# Mutating an antibody Fv against ribosome-binding factor A

A binder at this site on ribosome-binding factor A, a protein from Chloroflexota, faced a chemically mixed surface. Its helices and loops carried greasy side chains close to charged groups and amides. Covering the first kind can pay well, but burying the second without a polar partner is costly, and an antibody had to manage both at once.

Target sequence (possibly one domain of the protein): MTNRRLEKVNVNIQRILGTLINMKNQGEVLSPIVSVTEVKISPDFAIAKIFVSIMGDENSVKLCLDSLKNNSKVFRKELSENIYLKKVPKLIFLLDDTLDKVEKMNKLFENLEIPQK

Starting Fv: VH: DVQLQESGPSLVKPSQTLSLTCSVTGDGILIANISWIRKFPGNRLEYMGYVLRKGKKNYNPSLKSRISITRDTSKNQYYLDLNSVTTEDTATYYCANLYLIYWGQGTLVTVSA VL: DIVLTQSPATLSVTPGNSVSLSCRASQSVRRNLHWYQQKSHESPRLLIKYASLRDSGIPSRFRGRGRGTRFRLSINSVETEDFGMYFCQQSKSLPYTFGGGTKLEIK

Predicted structure:
């Protein structure tokens, strides 16, 4: 498997898993929005690191991340039902706080009045 | 990368069955759940139904018993059959994954005498 | 079926200006509202999922917001490649449904 093919697998898992995680959260008013920002699958497909950005206060982020980790087998099963892979990896959820900082900045600008041009 | 491609006749006569194939390809990853969508003249989109990896299906009630969505997993091909077509079935037909993330290019099917 | 009503039907804009497109649902779809772009002779392209999450590779000038029955897609500083059709789509209930579209065209 070439590095290019691995990156294509990473991007596609990112898109699909991002949808699957947010399906589980739909209908929950207080549930944080979760973005899958990056996927790094091992060349043998044994594990995949799933980097997530979670919008919320520090406590909500911690609780959501713990929930993702505690439900990793459920997400692995759901992934296997939606795609064909050589091997369906074990999912390791990790926090990516870079996108969260950008999204917090964007929310501040959304609350400001934007001049007409 | 993940690709979907529709194929089939571009012209079908009224009362016949419209039959299309969706071929799924990919580099190390393939989509397992397929939806069919159509776009009518005038830009109205209609979700037609899906078939899941394990064979479960769901059809838009508006199409009732006219529609059949099937698959051949050994060929990574998925099929749409729409029976008893009329000119109102003229549309561009797309296959997509279950969550409408990946779309084929679409194929225009004209129903006319 | 859940009906999605998009407005306006056509929106004319000079490149560089900003626009906002509306989608109203006949009943709550919570956050299960997605936005697609479709240019001439192309298939629909997912822009925004779950009301506010940009799909991979979508420029930051595209922003979505809303929940329940009212949703908006904003495009800041419209570029020439942004002209085309925009559709909202709900995934709360089967059958999934689409809005009638907004045509974004050059002024």

All structures and binding outcomes described here came from computer prediction, not from experiment. Numbering is sequential along each chain. Antibody residues are labelled heavy or light, and the others belong to the target.

In the starting model, CDR-H1 lay along the target's Asn82 to Leu85 loop, CDR-H3 rested on the helix around Arg15 and Thr19, and the light chain covered Asn22 to Gly27 and Ile33. Each variant was built on, and compared with, the current lead, which was at first the starting design.

## Heavy Asn33→Arg and light Arg30→Gln

This pair of mutations gave a far poorer predicted binder, and neither was kept. Heavy Asn33, in CDR-H1, had hydrogen-bonded to the target's Asn82 and the backbone of Glu81, while light Arg30, in CDR-L1, had leaned on Gly27. The variant could not be placed reliably, so its new contacts were unknown. A long, charged arginine may have been unable to reproduce the short amide's bonds, but the two mutations were not separated.

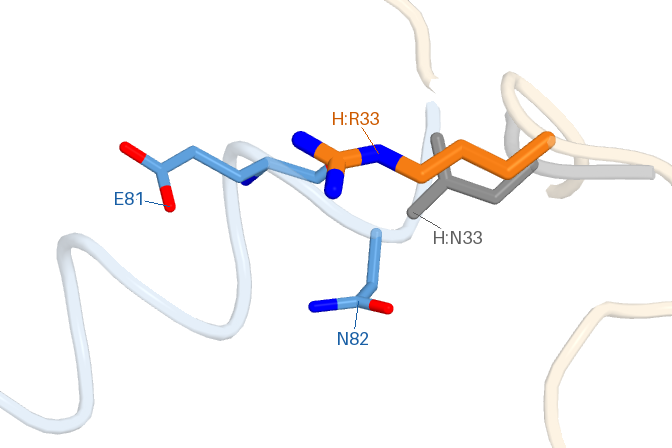
Heavy Asn33→Arg near target Glu81 and Asn82, overlaid on the earlier pose, with the old side chain gray, the new one orange and target residues blue. Only one of the repeated predictions is pictured each time, with dashes for its possible hydrogen bonds; the text follows the consensus of the predictions, so the two can differ.

## Heavy Leu30→Val, Ile31→Asn and Arg53→Phe

Together these mutations were expected to hurt binding severely, and they were dropped. Heavy Leu30 had lain against the target's Tyr84 and bonded to it backbone to backbone, whereas heavy Ile31 had only grazed the target. Heavy Arg53, in CDR-H2, had hydrogen-bonded to the backbone of Ser80 and Ile83. No trustworthy complex emerged. Phenylalanine cannot donate those side-chain bonds, though disturbing CDR-H1 could have mattered as much.

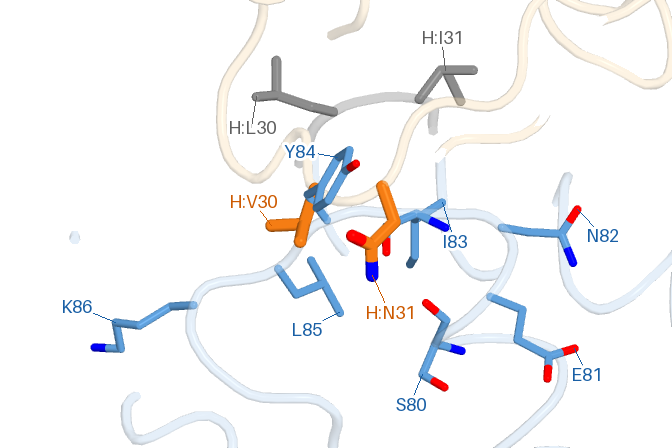
Heavy Leu30→Val and Ile31→Asn beside target Ser80 to Lys86, overlaid on the earlier pose.

## Heavy Ile29→Gly

Glycine here made a much poorer predicted binder and was discarded. Heavy Ile29 had nestled among the target's Val9, Asn12, Ile83 and Leu85, a largely hydrophobic spot between helix and loop. Without it, the binding mode was uncertain. Glycine probably left that spot unfilled and may also have loosened CDR-H1.

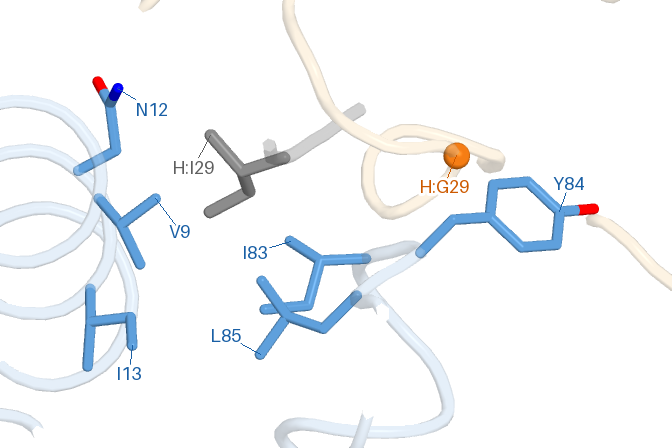
Heavy Ile29→Gly among target Val9, Asn12, Ile13, Ile83, Tyr84 and Leu85, overlaid on the earlier pose.

## Heavy Ala32→Tyr and light Tyr50→Asp

The two mutations were expected to hurt badly, leaving the lead unchanged. Heavy Ala32 had sat close against the target's Asn82, Ile83 and Tyr84, and light Tyr50, in CDR-L2, had covered Thr19, Asn22 and Met23. The variant had no dependable placement. Tyrosine may have crowded the loop, and aspartate offered charge where a broad ring had been. Either could have been responsible.

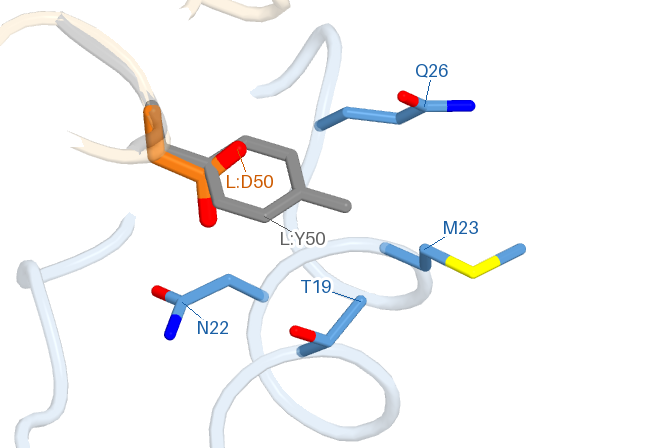
Light Tyr50→Asp near target Thr19, Asn22, Met23 and Gln26, overlaid on the earlier pose.

## Light Tyr50→Ser

Serine alone produced a far poorer predicted binder and was set aside. Again the prediction did not settle on a convincing complex. Serine retained a hydroxyl but lacked the reach and flat surface that had covered the target's Thr19, Asn22 and Met23, suggesting that the ring was the valuable part.

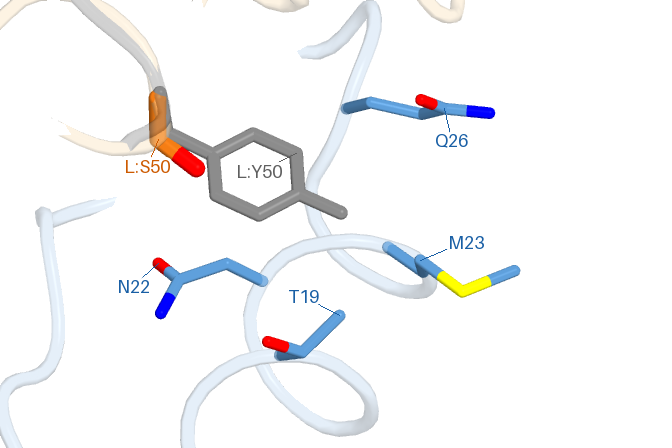
Light Tyr50→Ser near target Thr19, Asn22, Met23 and Gln26, overlaid on the earlier pose.

## Heavy Gly28→Ala

This mutation was expected to make little difference and was not adopted. The CDR-H1 glycine had hardly met the target, and the added methyl reached Val9. Meanwhile, heavy Asp27 lost its salt bridge to the target's Arg5, and heavy Tyr102 lost contact with Arg15. The small gain and the losses may have cancelled.

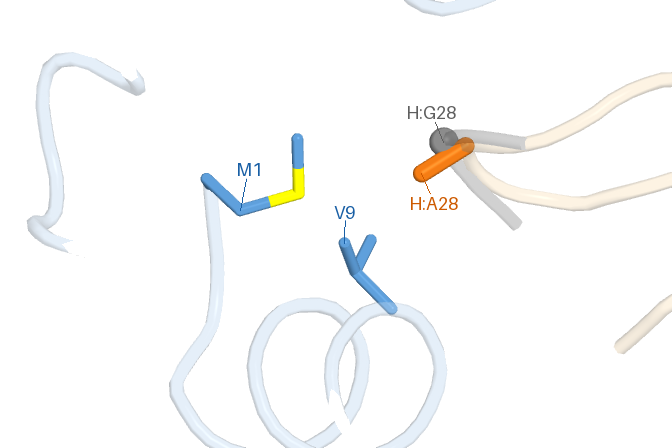
Heavy Gly28→Ala with target Met1 and Val9.

## Heavy Ile101→Leu and light Arg31→Leu

The variant was a better predicted binder and became the current lead. In CDR-H3, heavy Ile101 had touched the target's Arg15. Leucine kept that contact, reached Ile16 and made a hydrogen bond to Arg15 involving backbone. In CDR-L1, light Arg31 had rested on Ile33, while its replacement lay against Gln26.

Moving the branch point one carbon outward may have suited heavy 101 to the helix, and the light-chain mutation removed a charge from beside a hydrophobic residue. Their shares of the gain were unresolved.

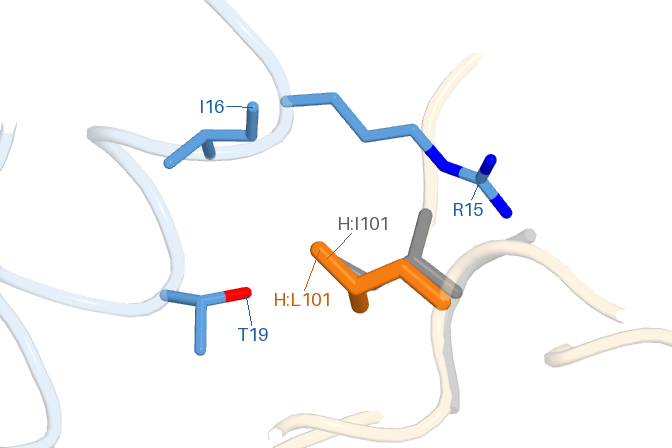
Heavy Ile101→Leu with target Arg15, Ile16 and Thr19.

## Light Leu31→His

Histidine was expected to hurt, so leucine stayed. Light Leu31 had pressed against the target's Gln26, but the more polar, rigid ring only brushed Val29. Light Asn32 gained a hydrogen bond to Gln26, which apparently did not make up for the lost packing.

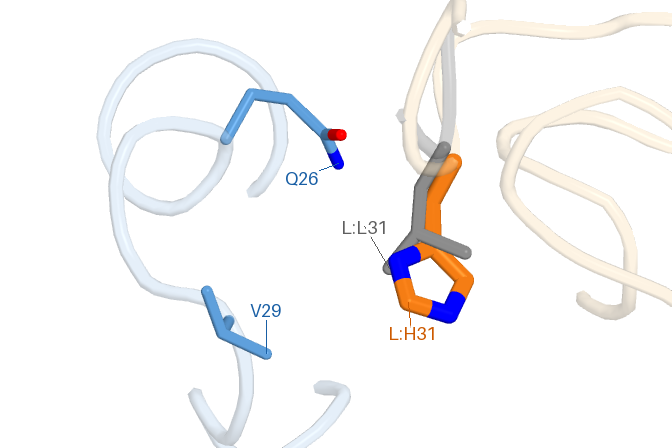
Light Leu31→His with target Gln26 and Val29.

## Heavy Gly28→Phe and light Leu31→Ala

A much poorer predicted binder resulted, and both mutations were abandoned. Heavy Gly28 had skimmed the target near Arg5 and Val9, and light Leu31 had contacted Gln26. The variant's position on the target was unreliable. Phenylalanine may have been too bulky where alanine had been tolerated, while shortening light 31 probably sacrificed packing. Neither was tested alone.

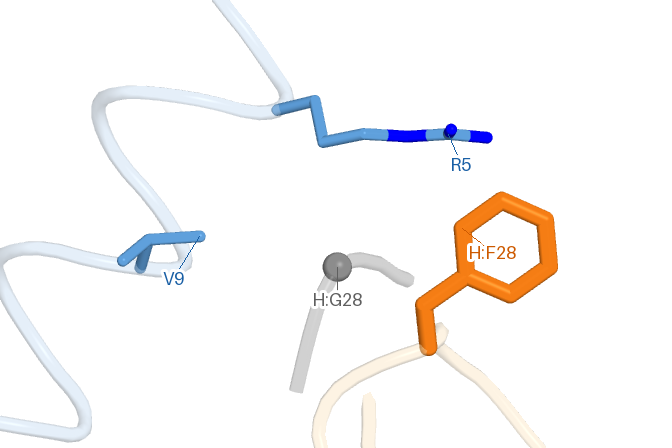
Heavy Gly28→Phe with target Arg5 and Val9.

## Light Ser52→Ile

This CDR-L2 mutation was expected to help and was carried forward. Serine had made only glancing contact with the target's Ile33. Isoleucine engaged Leu108, Asn111 and Leu112 on a helix near the target's C terminus, plausibly because it offered those leucines a hydrophobic partner.

Other residues joined in, with light Leu31 reaching Leu112 and light framework Arg63 reaching Asn111. Light Tyr50 gave up packing against Thr19 but gained a hydrogen bond to the backbone of Met23. A single mutation had thus extended the modelled interface to another part of the target.

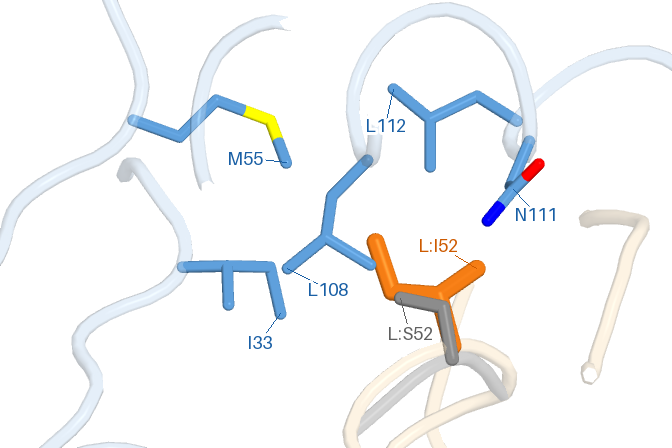
Light Ser52→Ile with target Ile33, Met55, Leu108, Asn111 and Leu112, the old binder overlaid on the new pose.

## Heavy Gly28→Ala, light Asn32→Leu and light Tyr50→Phe

These three mutations yielded a better predicted binder, which took over as the current lead. Light Asn32 had scarcely reached the target's Gln26, whereas leucine lay against both Gln26 and Met23. Light Tyr50 had hydrogen-bonded to the backbone of Thr19 and Met23. Phenylalanine gave up those bonds and covered Thr19, Asn22 and Met23, and light Ser91 also came into contact with Met23.

Heavy Ala28 touched the target's Lys8, heavy Asp27 traded its Arg5 salt bridge for a hydrogen bond involving backbone, and heavy Tyr102 lost packing against Asn12. Since alanine alone had been neutral in an earlier lead, a more hydrophobic enclosure of Met23 was the likelier source of the gain, although no mutation was isolated here.

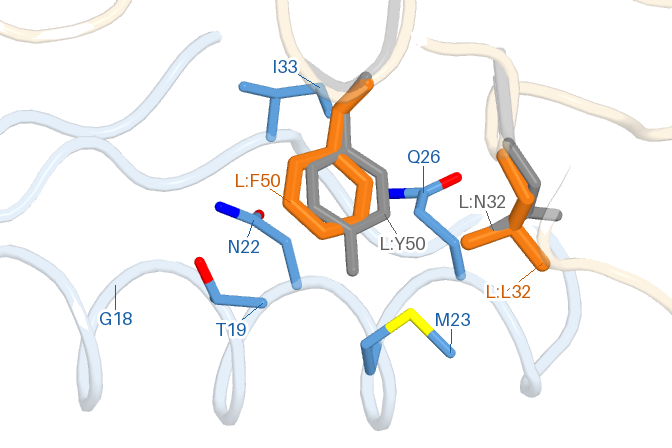
Light Tyr50→Phe and Asn32→Leu with target Gly18, Thr19, Asn22, Met23, Gln26 and Ile33.

## Heavy Tyr99→Asn

Predicted binding stayed about level, and the lead retained tyrosine. The CDR-H3 ring had spanned the target's Thr19, Leu20 and Met23, while asparagine reached only Thr19. Heavy Tyr102 regained contact with Arg15. The contacts did not clearly explain why losing so much surface cost so little.

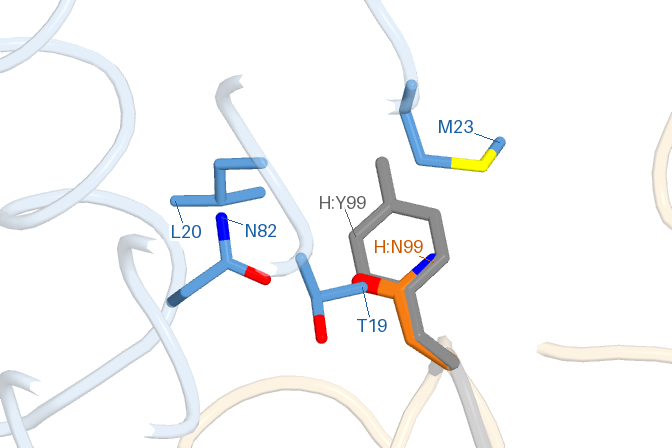
Heavy Tyr99→Asn with target Thr19, Leu20, Met23 and Asn82.

## Heavy Leu30→His and Arg53→Ser

This variant was a poorer predicted binder and went no further. Histidine preserved both the backbone hydrogen bond and the packing that heavy Leu30 had made with the target's Tyr84. Serine, however, lost heavy Arg53's bonds to the backbone of Ser80 and Ile83 and was left almost out of reach of Glu81 and Tyr84. That pointed toward the missing arginine, without excluding a cost from histidine.

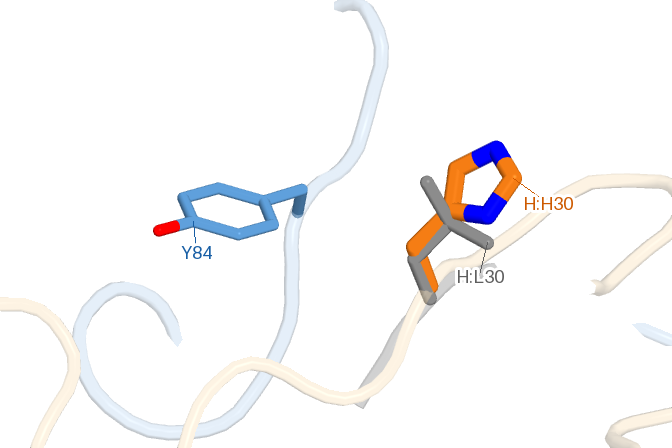
Heavy Leu30→His with target Tyr84.

## Heavy Leu101→Ile and light Phe50→Tyr

Restoring these two starting residues was expected to hurt greatly, so the lead stood. Heavy Ile101 touched the target's Arg15 and Thr19 but lacked leucine's Ile16 contact and hydrogen bond to Arg15. Light Tyr50 kept the ring contacts and bonded to the backbone of Thr19, yet light Leu32 and Ser91 both lost Met23.

The hydroxyl may have held the ring in a position that disrupted the packing around Met23. The size of the loss could not be assigned to either mutation, particularly as both residues had been accommodated in earlier leads.

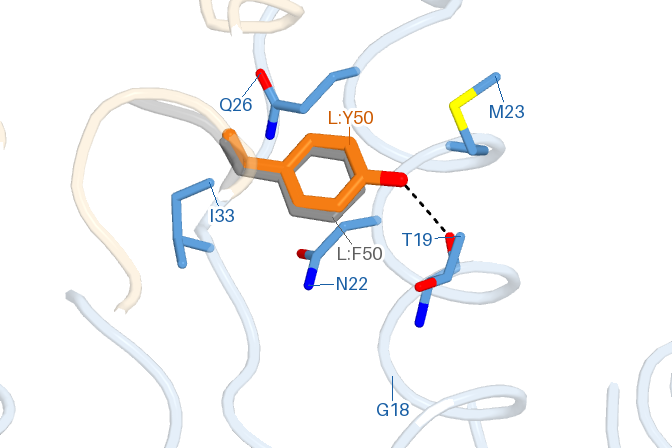
Light Phe50→Tyr with target Gly18, Thr19, Asn22, Met23, Gln26 and Ile33.

## Heavy Ala32→Gly

Glycine was expected neither to help nor to hurt appreciably, and alanine remained. The backbone hydrogen bond to the target's Asn82 survived, although packing against Asn82, Ile83 and Tyr84 disappeared. Elsewhere, light Arg67 picked up Leu112. This position seemed to contribute more through its main chain than through its methyl.

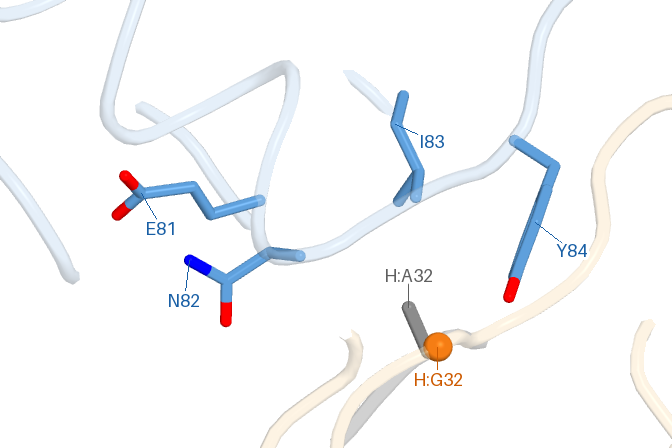
Heavy Ala32→Gly with target Glu81, Asn82, Ile83 and Tyr84.

## The final design

The best design overall combined heavy Gly28→Ala and Ile101→Leu with light Arg31→Leu, Asn32→Leu, Tyr50→Phe and Ser52→Ile.

Final Fv: VH: DVQLQESGPSLVKPSQTLSLTCSVTGDAILIANISWIRKFPGNRLEYMGYVLRKGKKNYNPSLKSRISITRDTSKNQYYLDLNSVTTEDTATYYCANLYLLYWGQGTLVTVSA VL: DIVLTQSPATLSVTPGNSVSLSCRASQSVRLLLHWYQQKSHESPRLLIKFAILRDSGIPSRFRGRGRGTRFRLSINSVETEDFGMYFCQQSKSLPYTFGGGTKLEIK

It was a far better predicted binder than the start, and its interface was modelled with confidence. Light Ile52 also reached the target's Met55, and the light framework met the C-terminal region, including a backbone hydrogen bond from light Gly66 to Asn111 and a salt bridge from light Arg67 to Glu113.

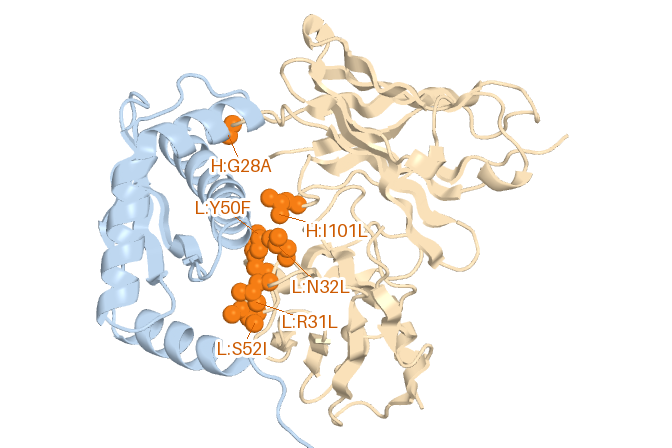
The whole final complex, with the target pale blue, the binder pale orange and side chains that differ from the start as orange spheres.

## What this target wants from a binder

The predictions favored hydrophobic coverage of the target's helices. The best-supported choices were isoleucine at heavy 29 near Asn12 and Leu85, an aromatic ring at light 50 over Thr19 to Met23, leucine at light 31 by Gln26, and isoleucine at light 52 against Leu108 and Leu112. Leucine at heavy 101 and light 32, and phenylalanine over tyrosine at light 50, were favored only in combinations.

Along the target's Ser80 to Tyr84 stretch, they favored keeping the hydrogen bonds made by the backbone of heavy 30 and 32 and the side chains of heavy Asn33 and Arg53, though the evidence for those side chains came from multiple mutations. Heavy 28 and 32 accepted glycine or alanine, and heavy 99 tolerated asparagine.

The predictions argued against stripping the side chain from heavy 29, putting a small polar residue at light 50 or histidine at light 31, and, less certainly, placing large rings at heavy 28 or 32.